# Designing a minibinder against ribosomal protein uS7

The target is small ribosomal subunit protein uS7 from Blochmanniella pennsylvanica.

Target sequence: MPRRRIVTKRNILPDPRFGSDLLAKFINILMLNGKKSTAESIVYSALDSLFRRSNKNCLEAFEIALNNVRPVVEVKSRRVGGSTYQVPVEVRLVRRNTLAMRWIIEAARKRNDKSMELRLASELLDAIEGKGHAVKKREEIHRIAESNKAFAHYRW

Starting binder: QEDEEERDRELRRLYKELDELLKEAERAHREMEEEGESEERREEVERMPKRFQELLARLLEVIQ

Modelled complex:
Amino acid sequence: MPRRRIVTKRNILPDPRFGSDLLAKFINILMLNGKKSTAESIVYSALDSLFRRSNKNCLEAFEIALNNVRPVVEVKSRRVGGSTYQVPVEVRLVRRNTLAMRWIIEAARKRNDKSMELRLASELLDAIEGKGHAVKKREEIHRIAESNKAFAHYRW
Amino acid sequence: QEDEEERDRELRRLYKELDELLKEAERAHREMEEEGESEERREEVERMPKRFQELLARLLEVIQ
């Protein structure tokens, strides 16, 4: 049974360094095996590296990167009459943040940099510039959804 | 790394097939409007939704 307390979705405090709810969520998504202090250290080191490499305020840089990765649409499988169909679905605002953060973290983990904080900084920097694996994944999903809409335009 | 390159080649192949299928759909629809319905056109058009869904499923599998 989901908790219904005053419609708050937050079970966590804002991040201790910047007071950001977005960073707190990012830290929680990165966290493995309950090791929050490890995840915090990784994120803050990545943001420091990002600042040095981008010359932008850390929170501003993070938000720009996140904006470039947030999807507007995704494709879901639905079963109709024994067949499986791929249907474009608008992504709810809260889920856009979640997907963007997950894709950034997943993309970073696949990079060849020496440490996770360097992997994150590099992926975030690429995202700021509108490139990188997380942005590419957003573009691929959007392209599939656009193709789905174009096909659906014809009468079948 | 070699797997990533194979993934990218497969994606390019699938996107090309997708673009071609969309062009086929446009052409088939245009020909129906201009030349009228025929048994061959109807059969072609009826197969397109299944072909499209199979291609989308393959694309989504590779992207993940």

None of these binders has been made or tested; every structure and binding effect is a prediction.

## Trial 1: Y15->W

We begin with Y15->W in the binder's first helix, and the modelled interaction gets much stronger. Tyrosine rests against the target's R143. Tryptophan keeps that contact, reaches I144 and hydrogen-bonds to E140. Its larger ring, with an NH donor, probably suits this mix of greasy and charged side chains. This design becomes the current lead.

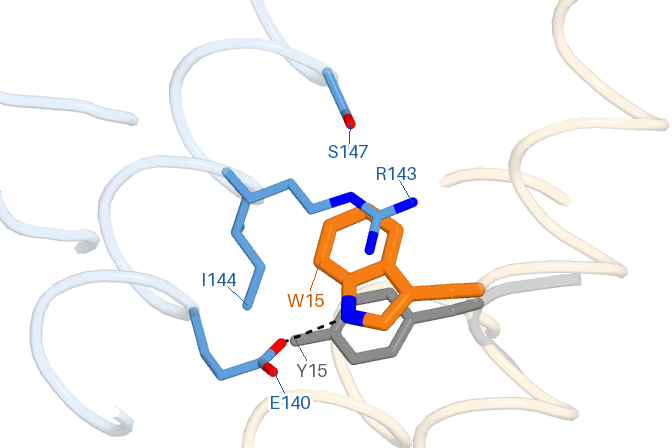
Y15->W beside target E140, R143, I144 and S147, with the old side chain gray, the new one orange and target residues blue. In every panel, a dashed line is a polar contact in that particular model; a bond that most other predictions lack is treated as absent in the text.

## Trial 2: L60->S

With L60->S, in the second helix, the design is far less likely to bind, by the model. Leucine nestles among the target's V75, Q86 and I144, while the serine variant cannot be placed reliably. A small polar group presumably leaves that largely nonpolar patch uncovered. We keep leucine.

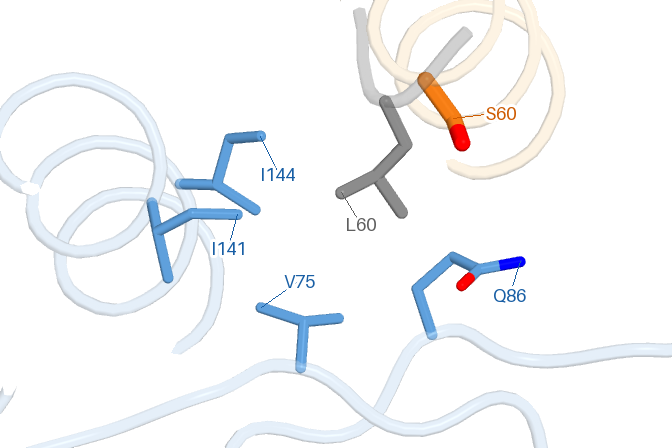
L60->S overlaid on the earlier pose, near target V75, Q86, I141 and I144.

## Trial 3: L56->A

One turn back, L56->A weakens the modelled interaction sharply. Leucine lies against the target's Q86 and I144; with alanine, the binder adopts a different pose and this position meets P88. Leucine's bulk seems to help hold the helix in place, so it stays.

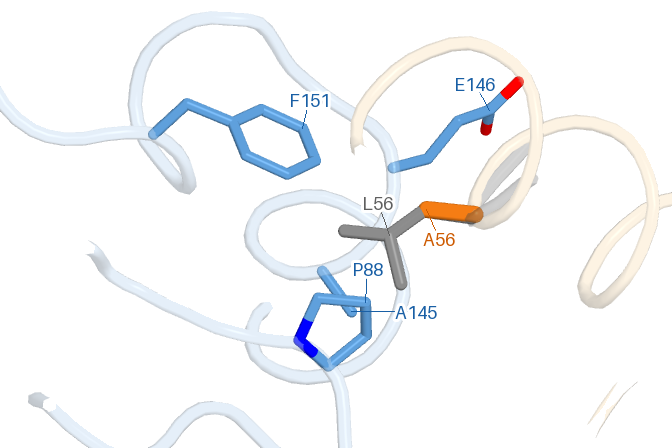
L56->A with the old binder overlaid on the new pose, near target P88, A145, E146 and F151.

## Trial 4: D8->Y

In the first helix, D8->Y makes binding much less likely, by the model. Aspartate forms a salt bridge with the target's K136, which neutral tyrosine cannot reproduce. The variant has no dependable pose, suggesting that the charge pair matters. The current lead stands.

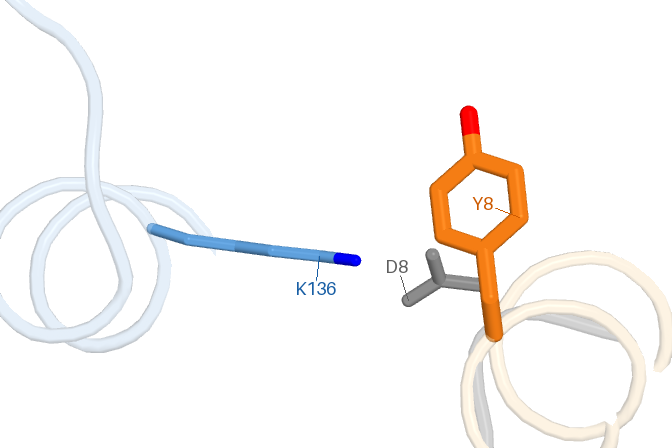
D8->Y overlaid on the earlier pose, beside target K136.

## Trial 5: F52->H

Next is F52->H, in the second helix, and the modelled interaction gets weaker. Phenylalanine touches the target's S147, N148 and F151. Histidine keeps the latter two and hydrogen-bonds to S147, but the binder's A25 and M48 lose touch with target W156. In this setting, the new bond may not repay the lost nonpolar contact. Phenylalanine remains.

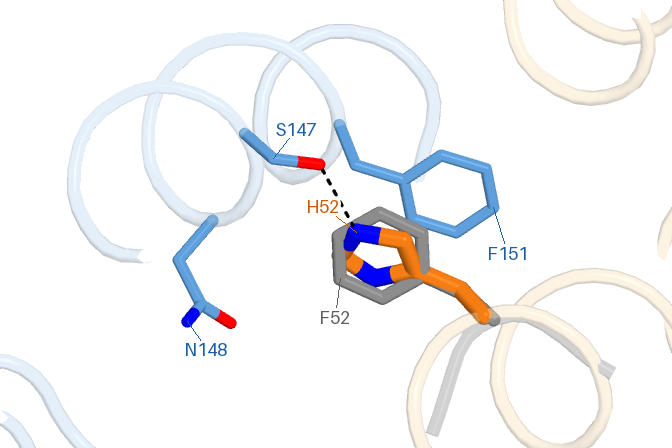
F52->H among target S147, N148 and F151.

## Trial 6: L60->R

L60->R leaves the design far less likely to bind, by the model. Leucine's fit against target V75, Q86 and I144 gives way to an uncertain placement. Arginine has plenty of length, but burying its charge there is probably costly. We discard it.

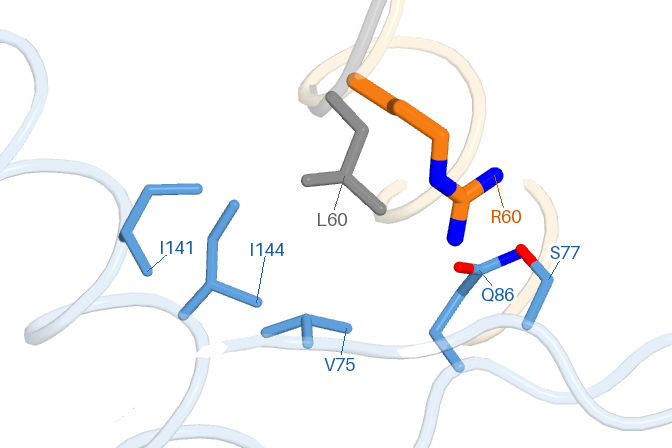
L60->R overlaid on the earlier pose, near target V75, S77, Q86, I141 and I144.

## Trial 7: L11->I

What about L11->I, in the first helix? The modelled interaction weakens. Both side chains only graze the target's E140, and the binder's W15 even gains contact with target S147, so the contacts don't explain the result. Leucine stays.

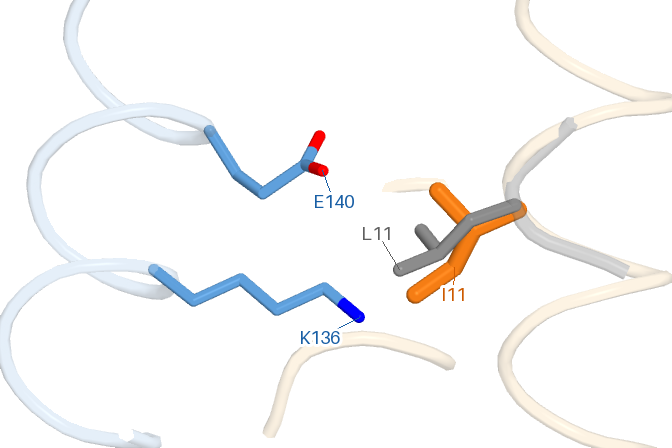
L11->I near target K136 and E140.

## Trial 8: E4->R, D19->Q, A57->R and L59->I

Together, E4->R, D19->Q, A57->R and L59->I make the design much less likely to bind, by the model. In the current lead, E4 hydrogen-bonds to target H133 and D19 pairs with R143, while A57 and L59 just brush Q86 and I144, respectively. The variant finds no reliable pose. Losing those acidic groups may hurt, but we cannot single out any replacement, and none is kept.

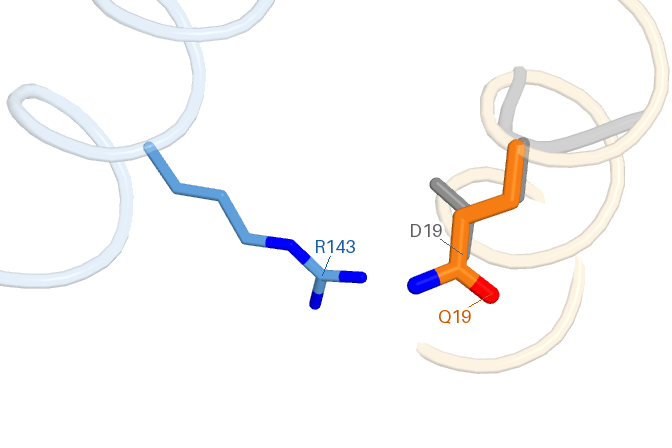
D19->Q overlaid on the earlier pose, beside target R143.

## Trial 9: D19->W

A large drop in the modelled interaction follows D19->W. This first-helix aspartate forms a salt bridge with the target's R143; with tryptophan, the model cannot settle on a complex. A bulky neutral ring appears to be a poor substitute for the negative charge, so we retain aspartate.

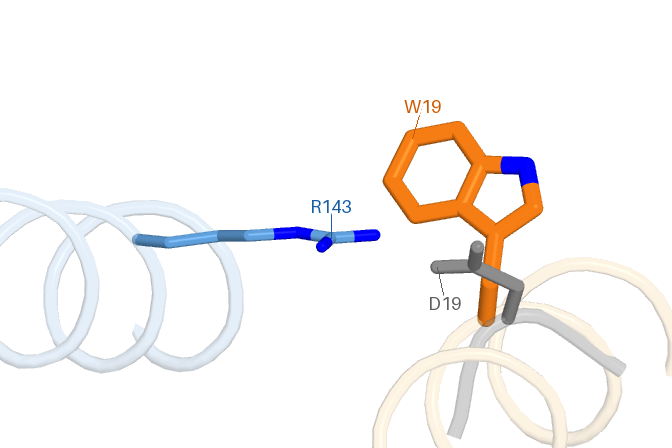
D19->W overlaid on the earlier pose, beside target R143.

## Trial 10: I63->A

At the end of the second helix, I63->A makes binding far less likely, by the model. Isoleucine leans on the target's E140 and I141. Alanine is probably too short to cover them, and the variant's placement is uncertain. The current lead is unchanged.

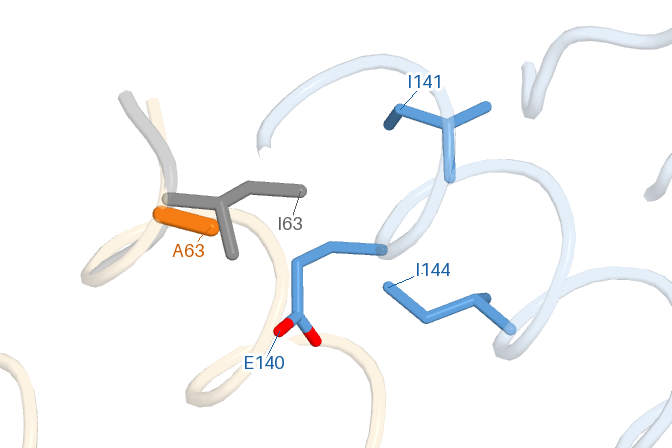
I63->A overlaid on the earlier pose, near target E140, I141 and I144.

## Trial 11: E4->I

With E4->I, near the start of the first helix, the modelled interaction gets much weaker. Glutamate hydrogen-bonds to the target's H133. Isoleucine's side chain cannot, and it apparently offers little in exchange, since no trustworthy pose emerges. We set it aside.

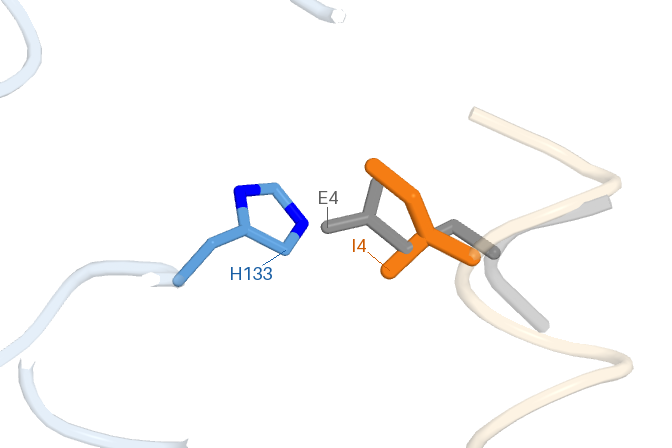
E4->I overlaid on the earlier pose, beside target H133.

## Trial 12: L56->Y

By the model, L56->Y is far less likely to bind. The pose changes: where leucine met target Q86 and I144, tyrosine lies against P88, A145, N148 and K149 and hydrogen-bonds to the backbone of A145. Both a smaller and a larger residue have now shifted the binder, which suggests a site sized for leucine. We keep it.

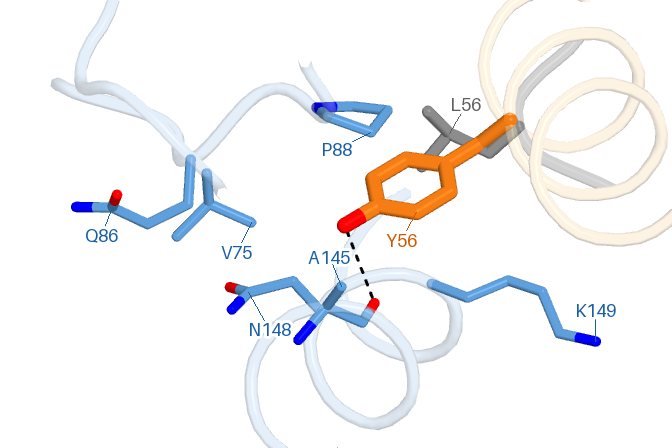
L56->Y with the old binder overlaid on the new pose, near target Q86, P88, A145, N148 and K149.

## Trial 13: H29->N

H29->N, late in the first helix, leaves the modelled interaction essentially unchanged. Asparagine touches the target's Y154, just as histidine does. Nearby, the binder's A25 gains target F151 while its E26 loses Y154. The position seems to accept either polar residue, and histidine stays.

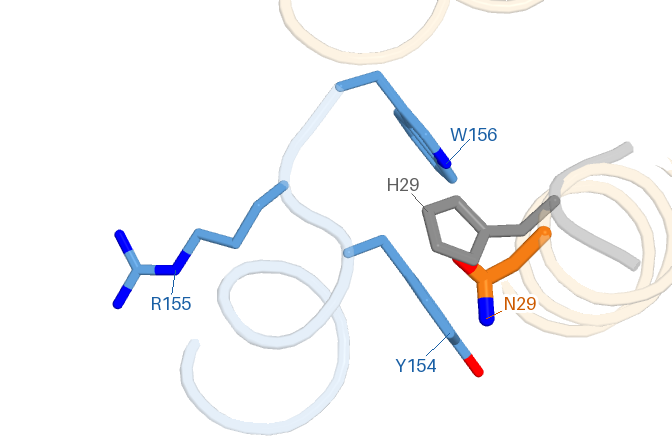
H29->N near target Y154, R155 and W156.

## Trial 14: E4->F

Now E4->F, and the design is more likely to bind, by the model. Glutamate's hydrogen bond to target H133 is gone, but phenylalanine settles against both H133 and K110. The binder's L11 and A25 also gain contact with target E140 and F151, respectively. Compare isoleucine: being nonpolar is not enough, and a flat ring probably fits better against histidine and the lysine's carbon chain. This becomes the current lead.

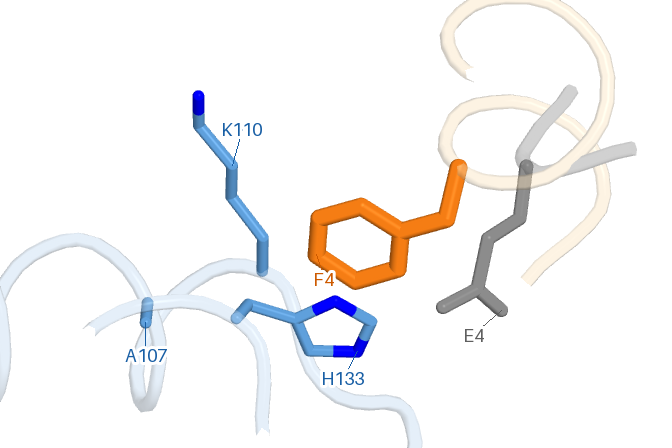
E4->F beside target A107, K110 and H133.

## Trial 15: L60->Y

The modelled interaction falls steeply with L60->Y. Leucine fits among target V75, Q86 and I144, whereas the tyrosine variant has no credible placement. Taken with serine and arginine, this suggests that the site needs a medium-sized, fully nonpolar side chain. Leucine remains.

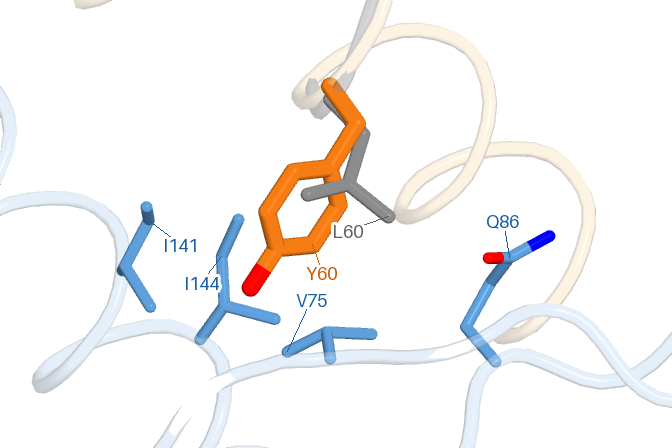
L60->Y overlaid on the earlier pose, near target V75, Q86, I141 and I144.

## Trial 16: F52->L

F52->L makes the design much less likely to bind, by the model. Leucine still reaches the target's F151 but gives up phenylalanine's contacts with S147 and N148. Histidine touched all of these and cost less, so a flat ring may matter more here than greasiness alone. We keep the current lead.

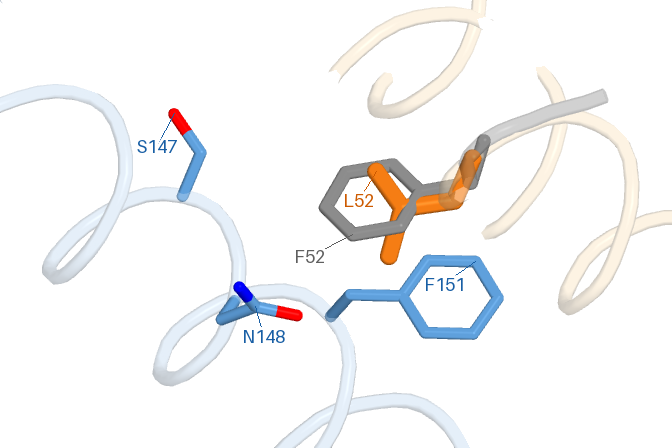
F52->L among target S147, N148 and F151.

## Trial 17: L59->Y

In the second helix, L59->Y greatly weakens the modelled interaction. Leucine sits against the target's I144, and with tyrosine the pose becomes unreliable. The larger ring may crowd a spot that the binder's W15, L56 and L60 also approach. It is not carried forward.

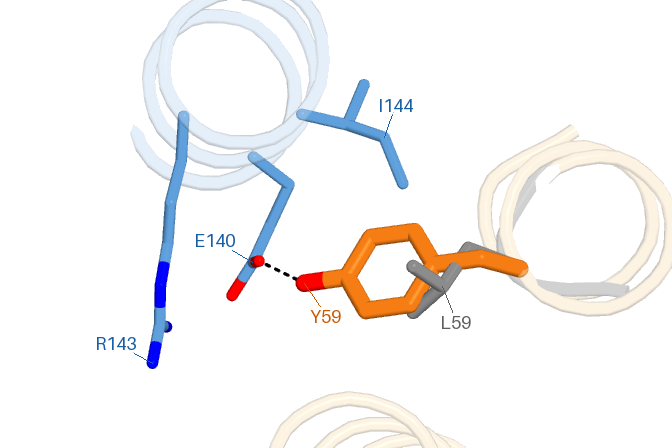
L59->Y overlaid on the earlier pose, near target E140, R143 and I144.

## Trial 18: L11->V, V45->G, P49->K and F52->H

We combine L11->V in the first helix with V45->G, P49->K and F52->H in the second, and the modelled interaction gets stronger. The first three loosen their own contacts: position 11 with target E140, 45 with W156, and 49 with F151 and W156. H52 hydrogen-bonds to target S147 and keeps phenylalanine's contacts with N148 and F151. Elsewhere, the binder's W15 reaches target S147, L21 reaches F151, and the backbone of A25 hydrogen-bonds to W156, while M48 loses F151 and I63 loses K137.

Remember that F52->H alone weakened the modelled interaction in an earlier lead, so its effect may depend on its surroundings. No single replacement can take the credit, and all four enter the current lead.

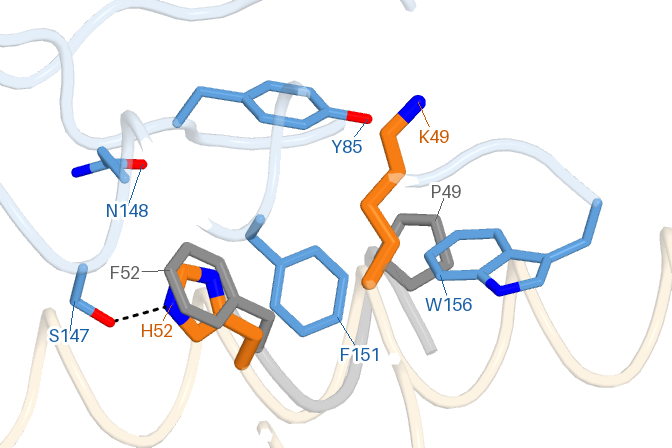
F52->H and P49->K near target Y85, S147, N148, F151 and W156.

## The final design and what uS7 wants

The best design comes from trial 18 and carries E4->F, L11->V, Y15->W, V45->G, P49->K and F52->H. By the model, it is far more likely to bind than the starting design, and its interface is predicted with confidence.

Final binder: QEDFEERDREVRRLWKELDELLKEAERAHREMEEEGESEERREEGERMKKRHQELLARLLEVIQ

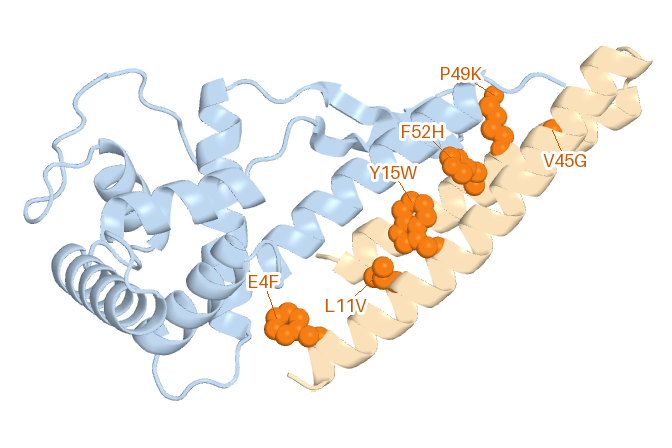
The whole final complex, with the target pale blue, the binder pale orange and the side chains that differ from the start as orange spheres.

So what do the predictions favor? First, a closely fitted nonpolar core: leucines at binder positions 56, 59 and 60 around target I144, and isoleucine at 63 against E140 and I141. Avoid shrinking 56, 60 or 63, putting tyrosine at 56, 59 or 60, or placing a charge at 60.

Second, they favor rings at particular binder positions: tryptophan at 15 across target E140, R143 and I144, and phenylalanine at 4 against K110 and H133. Position 52 prefers a ring beside target S147, N148 and F151, with histidine favored only in the combination tried. Avoid isoleucine at 4 and leucine at 52.

Third, they favor keeping the binder's D8 and D19 opposite target K136 and R143, where neutral aromatics fare badly. Finally, binder L21, L22, A25, H29 and M48 cover the target's tail from F151 to W156. Of these, only position 29 is varied, and it takes histidine or asparagine about equally well.